Designing a nanobody against the EH domain of Increased rDNA silencing protein 4

The target is the EH domain of Increased rDNA silencing protein 4 from Yarrowia lipolytica: MSGENIGNDDVVVSDQNDAVHGYIVSRLWRRSRLPDERLSDIWELVDRCNDGTLDREGFLVGMWLVDQCLYGRKLPNKVDPRVWGSVGRL

The starting nanobody, numbered sequentially along its chain, is: QVQLVESGGGLVQPGGSLRLSCAASGSTAFSLYSGWYRQAPGKQRELVAHIFGARYTEYADSVKGRFTISRDNAKNTVYLQMNSLKPEDTAVYYCNEVFVFTDDDDESTLTGYDSWGQGTQVTVSS

The two are predicted to dock like this:
């Protein structure tokens, strides 16, 4: 039985190493019903490109943080570079 | 430290099914990524299936439609349901997870590590 969380059917497959445009990210993340302030906080945590896009790693960790917030968990202040390394190997 | 223990492997006839489990024990870190890999004798380890977070899944072409990865967060367990098994699926299967956590004192930094299980043998033969 599927929940009402953001589904993997909505993930757009991009070209190799291409970033995901922030407009697409915003529309996807707003489906979570989290407040815009919270989504902005998540964006700031994972925005490695500083150009209105998220790289693949940023997008994946961002999606995970959205889920954590939906379960009532606090956001961290920052993400350790080793997490980016681990995700990049996937 | 979180430890991963695979189970559910064994000998099965072609066309049969097995369900692999990978249970995490130890401290309460959150799973960011779970994956199943396999290694046949004389071959390199290859990705079979992975799940990122709760819902983003990808599968090797050779197993699409036959294998399903899933995760039960309440049990800290990731599963690989393997249906319509073929002799070429014979391999040692390994689970891999990326765990993340925050410092308790100020919850300021998300950090993490990856861990591997020791493997479970799957053999498909008549």
């Amino acid at each position: 039985m599927s929940g009402e969380n953001i589904g993997n059917d909505d993930v757009v497959v991009s070209d190799q190493n291409d970033a995901v445009h922030g407009y697409i990210v915003s529309r996807l993340w707003r489906r979570s019903r989290l407040p815009d302030e919270r989504l902005s906080d998540i964006w700031e945590l994972v925005d490695r490109c500083n150009d209105g896009t998220l790289d693949r790693e940023g997008f994946l960790v961002g999606m995970w943080l959205v889920d954590q917030c939906l379960y009532g968990r606090k956001l961290p202040n920052k993400v350790d570079p080793r997490v980016w390394g681990s995700v990049g190997r996937l | 430290q979180v430890q991963l223990v695979e189970s559910g492997g064994g000998l099965v006839q072609p066309g049969g099914s097995l369900r692999l489990s990978c249970a995490a024990s130890g401290s309460t870190a959150f799973s960011l990524y779970s994956g199943w890999y396999r290694q046949a004798p004389g071959k390199q380890r290859e990705l079979v299936a992975h799940i990122f977070g709760a819902r983003y899944t990808e599968y090797a072409d050779s197993v699409k439609g036959r294998f399903t990865i899933s995760r039960d967060n309440a049990k800290n367990t990731v599963y690989l349901q393997m249906n319509s098994l073929k002799p070429e699926d014979t391999a040692v299967y390994y689970c891999n997870e990326v765990f993340v956590f925050t410092d308790d004192d100020d919850e300021s930094t998300l950090t993490g590590y990856d861990s591997w299980g020791q493997g479970t043998q799957v053999t498909v033969s008549s």

Every structure and outcome below is a computed prediction, not a laboratory measurement.

1. The first candidate is Y56G, in the binder's CDR2, where Y56 rests against target N8, V11 and L60. Bearing this substitution, the binder is predicted to bind less strongly than the starting design, which remains the incumbent. The model cannot place it with confidence. Glycine removes the ring and loosens the backbone, probably leaving L60 less well covered.

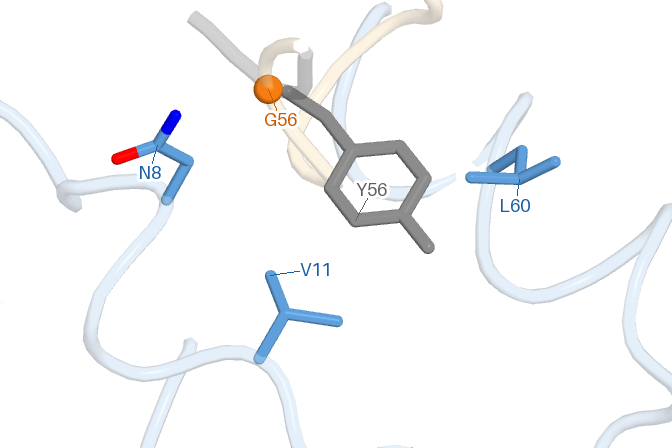
Y56G overlaid on the earlier pose near target N8, V11 and L60, with the old side chain gray, the new one orange and target residues blue. Throughout, dashed lines are the polar contacts of just the one model drawn; the text goes by what most predictions agree on, which may be fewer bonds.

2. Next comes V100R+E107Y, in CDR3. V100 packs against target W64, while E107 only grazes the target loop from K74 to N77. As a result of the pair, predicted affinity is lost. No reliable pose emerges. A long, charged arginine may fit poorly where a compact valine meets the tryptophan, though the tyrosine could also contribute.

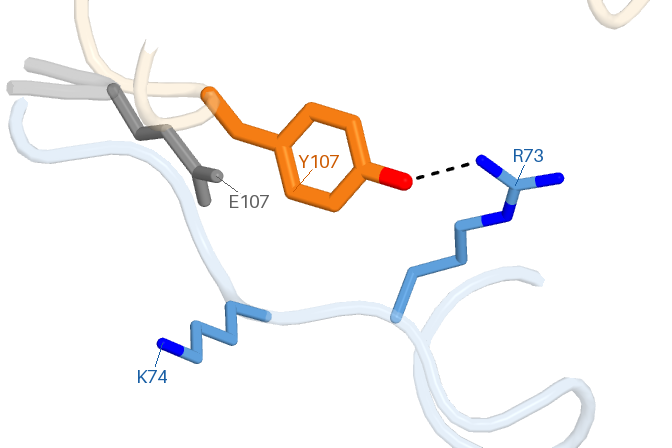
E107Y beside target R73 and K74.

3. In S31W+R55M, CDR1 residue S31 has a backbone hydrogen bond to target W64, and CDR2 residue R55 lies along target N5, I6 and G7, with a backbone hydrogen bond to N8. This candidate is predicted to be a looser binder than the incumbent. Its position is uncertain, so crowding by tryptophan and loss of the arginine's charge are both possible causes.

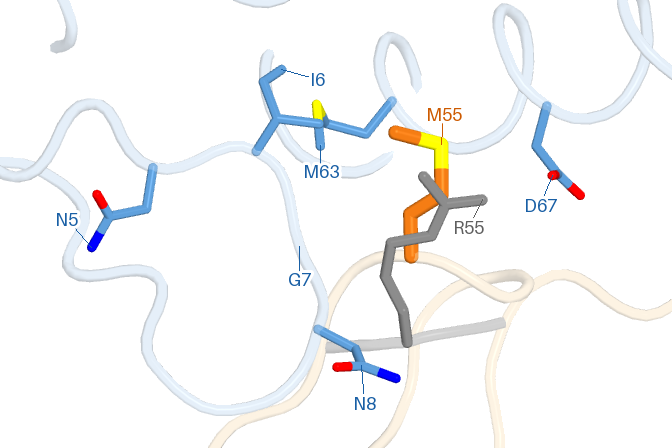
R55M with target N5 to N8, M63 and D67.

4. F52L+Y56N changes two CDR2 aromatics: F52, which touches target L60, V87 and L90, and Y56, which shares L60. The prediction is that the pair weakens binding. The model settles on no clear pose. Both replacements are smaller, and asparagine is polar, so the hydrophobic patch probably loses cover.

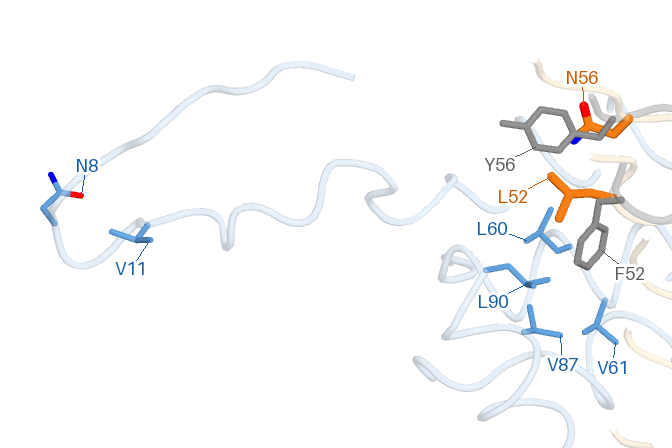
F52L+Y56N near target N8, V11, L60, V87 and L90.

5. F52R+E107I alters the same phenylalanine and the glutamate at the edge of the interface. If these changes are made, predicted binding goes down sharply. The complex cannot be modelled confidently. Burying a charge among the target's leucines and valines would be costly, although the effect of isoleucine cannot be separated out.

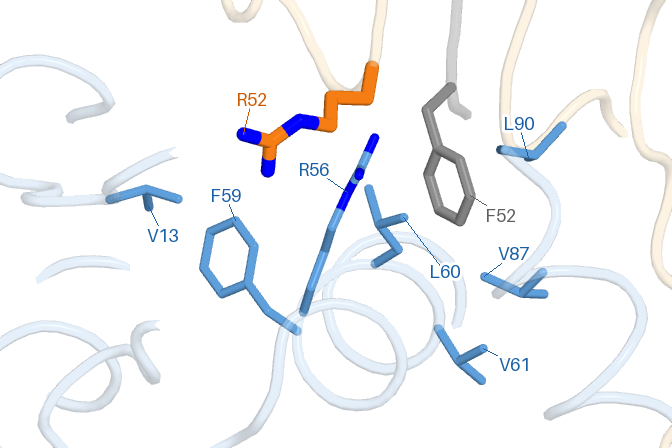
F52R with target F59, L60, V61, V87 and L90.

6. L32F+L110K changes two binder leucines that touch target W64. L32 lies in CDR1; L110, in CDR3, also meets target P76 and pairs its backbone with K78 and D80. In terms of predicted binding, this is a step backward. No dependable pose results. Phenylalanine may be too bulky, or lysine may bring charge into a nonpolar site.

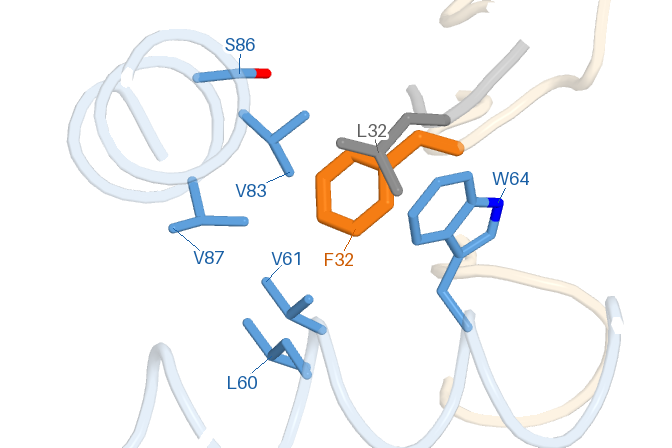
L32F near target V61, W64, V83 and V87.

7. F52Y+T111I adds a hydroxyl to the ring facing target L60, V87 and L90, and replaces a CDR3 threonine lying against target D80. Bearing these substitutions, the binder is expected to bind less strongly. Its placement is unresolved. Each change plausibly mismatches its surroundings, with a polar group among hydrocarbons and a hydrocarbon beside an acid.

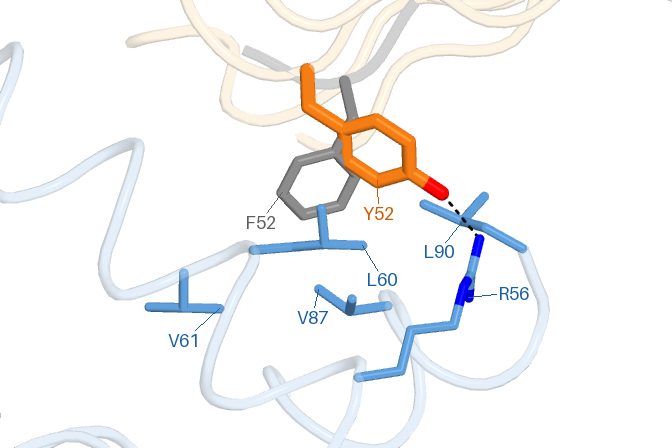
F52Y with target L60, V61, V87 and L90.

8. F52Q+A54I replaces that ring again, along with a CDR2 alanine that scarcely reaches target D67. As a result, predicted affinity is lost, and the starting design is still the incumbent. The pose is again uncertain. Glutamine is probably a poor partner for the hydrophobic patch, and isoleucine may crowd D67.

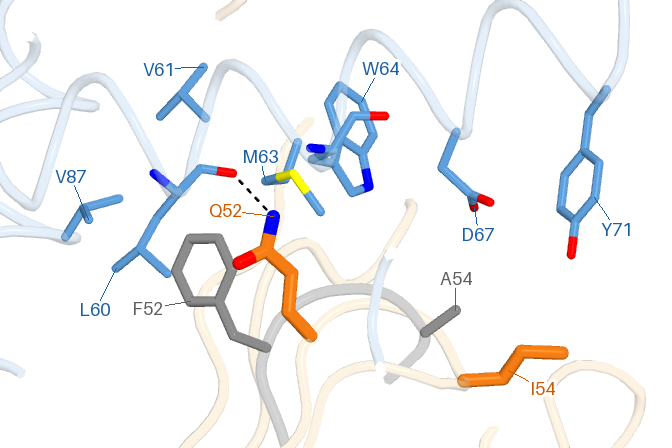
F52Q+A54I near target L60, W64, D67 and V87.

9. V98I lengthens a CDR3 side chain that touches target S86. This candidate is predicted to be a much tighter binder and becomes the incumbent. I98 keeps S86 and also reaches the target's terminal L90, although binder F52 loses target V87 and binder R55 loses target G7. The gain belongs to this change alone, probably because the extra carbon fills a gap beside L90.

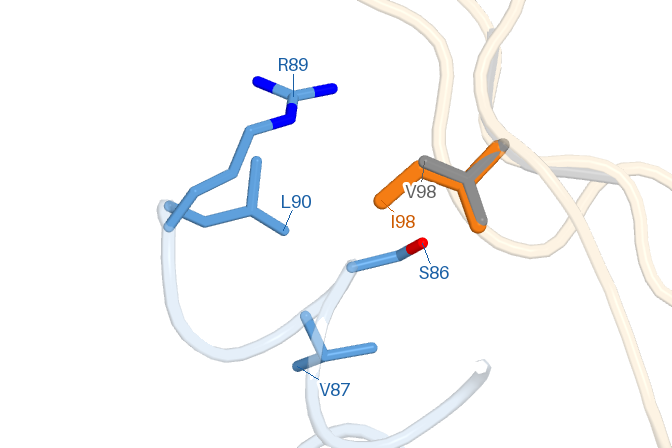
V98I with target S86, V87, R89 and L90.

10. F30W+L32M changes CDR1, where F30 now touches target W64 and R73, and L32 touches W64. The prediction is that the pair strengthens binding, and it is carried forward. W30 keeps the same partners, while M32 extends to target V61 and V83. Binder F52 picks up target V61 and V87, and binder S31 loses its hydrogen bond to W64. Flexible methionine may reach between the helices better than branched leucine, but the larger ring at 30 could share the credit.

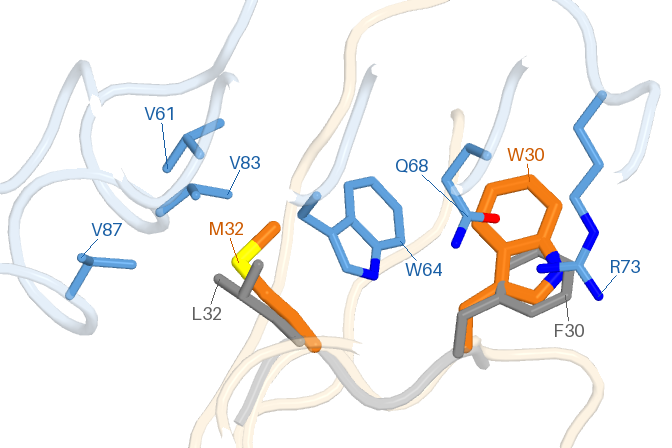
F30W+L32M with target V61, W64, R73 and V83.

11. G53S+L110Q changes a CDR2 glycine that brushes target W64, and the leucine lying against W64 and P76. If both changes are made, predicted binding falls steeply. The model finds no convincing pose. Glutamine may be too polar for the leucine's site, and the binder's loop may need glycine's flexibility.

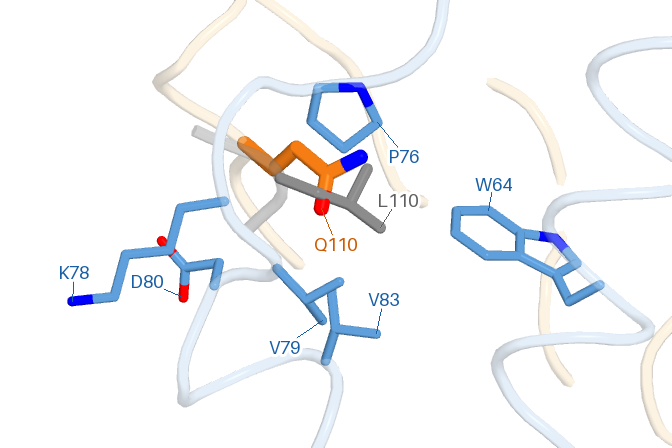
L110Q among target W64, P76, V79 and V83.

12. In Y56F+E107D, binder Y56 by now touches only target L60, and binder E107 forms a salt bridge with target K78. In terms of predicted binding, the pair is an improvement and becomes the incumbent. F56 packs against target F59, L60 and M63, and binder R55 settles against target D67. D107 gives up the salt bridge and makes a backbone hydrogen bond to target N77. Without its hydroxyl, the ring probably sits better on the nonpolar helix, though either change could supply the gain.

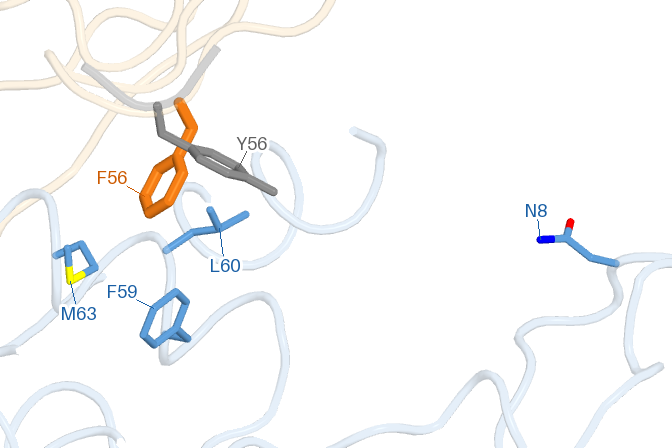
Y56F with target N8, F59, L60 and M63.

13. M32L+F56Y restores two starting residues, replacing the methionine on target V61, W64 and V83 and the phenylalanine on target F59, L60 and M63. Bearing these substitutions, the binder is predicted to bind less strongly. L32 retains only W64 and Y56 only L60. Binder R55 stops packing against target D67, and a new hydrogen bond from binder T111 to target R82 evidently does not compensate. This supports keeping M32 and F56 together, without ranking them.

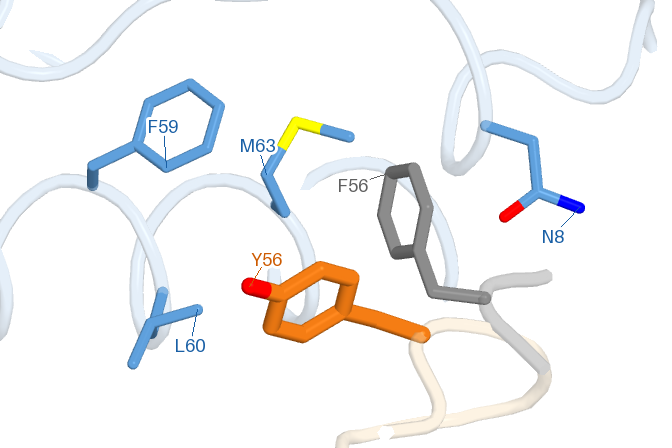
F56Y with target N8, F59, L60 and M63.

14. V100I+S108Y enlarges two CDR3 residues. V100 touches target W64, and S108 rests on target P76 and N77, pairing backbones with N77. As a result of these changes, much predicted affinity is lost. Both positions keep their contacts, Y108 adds packing and a hydrogen bond to target K74, and binder N96 and T102 gain partners. However, binder M32 loses target V83, and binder R55 loses a salt bridge to target D67. The added bulk may shift the binder, but the contacts do not fully explain so large a drop.

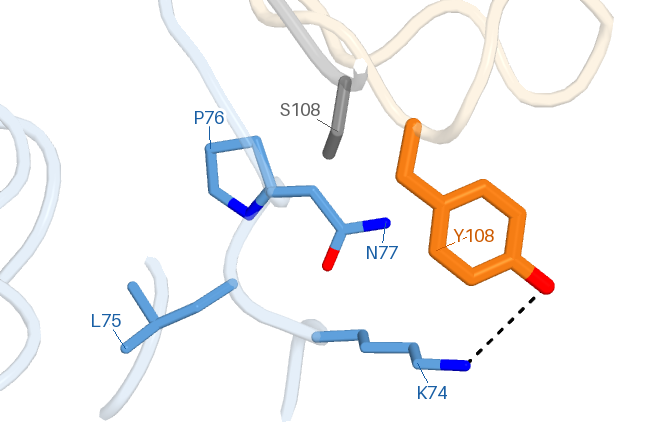
S108Y beside target K74, L75, P76 and N77.

15. S108D changes only the serine lying on target P76 and N77. This candidate is predicted to bind about as tightly as the incumbent, which is retained. D108 keeps the backbone bond to N77 and trades the packing for a salt bridge with target K74. An exposed ion pair probably gains little, since both charges are already well hydrated.

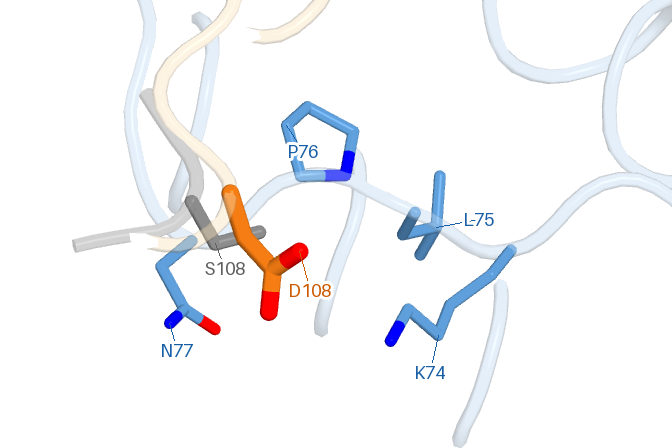
S108D beside target K74, L75, P76 and N77.

16. F52P+L110F replaces the ring on target L60, V87 and L90, and the leucine now touching target W64, P76 and V79. The prediction is that the pair greatly weakens binding. No trustworthy pose remains. Proline removes the aromatic surface and may distort CDR2, while phenylalanine may overfill the leucine's site.

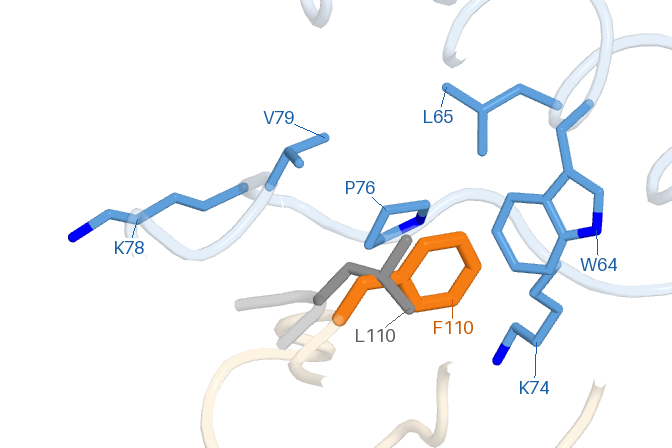
L110F among target W64, L65, P76 and V79.

17. S31P+T111S changes a serine that now only skims target W64, and the threonine against target D80. If these changes are made, predicted binding goes down. P31 stays marginal, and S111 makes only glancing contact with target D80 and V83. Binder M32, R55 and F56 lose packing on target V83, D67 and F59 respectively, despite new contacts for binder R55 and N96. A stiffer CDR1 or the missing methyl group may unsettle the fit.

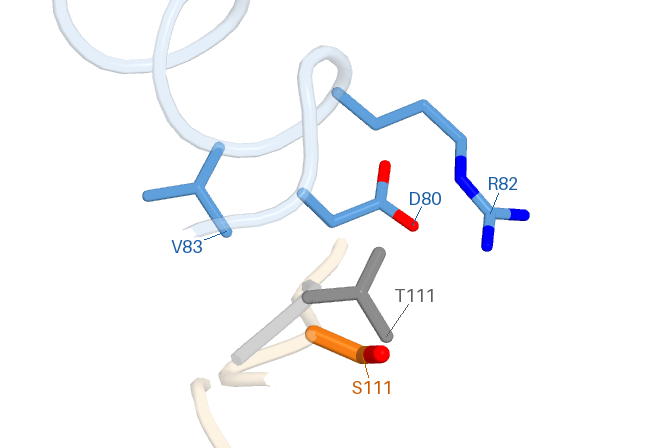
T111S with target D80, R82 and V83.

The best design is candidate 12, which carries F30W+L32M+Y56F+V98I+E107D. It has a confidently modelled interface and is predicted to bind far better than the starting design: QVQLVESGGGLVQPGGSLRLSCAASGSTAWSMYSGWYRQAPGKQRELVAHIFGARFTEYADSVKGRFTISRDNAKNTVYLQMNSLKPEDTAVYYCNEIFVFTDDDDDSTLTGYDSWGQGTQVTVSS

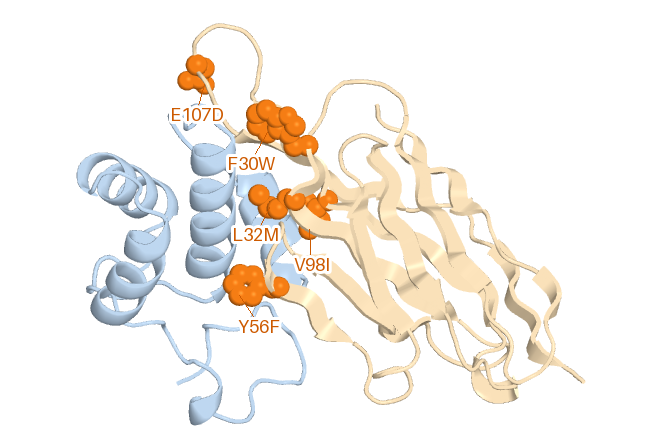
The final complex, with the target pale blue, the binder pale orange and the side chains that differ from the start as orange spheres.

The predictions favor closely fitted nonpolar side chains across the target's helices. Target W64 is surrounded by binder W30, M32, V100 and L110, with flexible M32 also reaching target V61 and V83. Binder F52 covers target L60, V87 and L90, and binder F56 covers target F59, L60 and M63. Binder Y33 and I98 also meet L90, and isoleucine at 98 is the only gain traced to a single change.

Around this core, the predictions favor keeping the backbone pairing of binder S108 and L110 with target N77, K78 and D80, and the packing of binder T109 and T111 on D80. Binder R55 and D114 supply opposite charges for target D67 and R89. Binder position 108 accepts serine or aspartate about equally.

The predictions discourage removing the ring at binder position 56, replacing F52 or L110, and adding charge or bulk at 100. Most of that evidence comes from paired changes, so the individual causes remain inferences. An extra hydrogen bond or salt bridge at the rim does not by itself promise better predicted binding.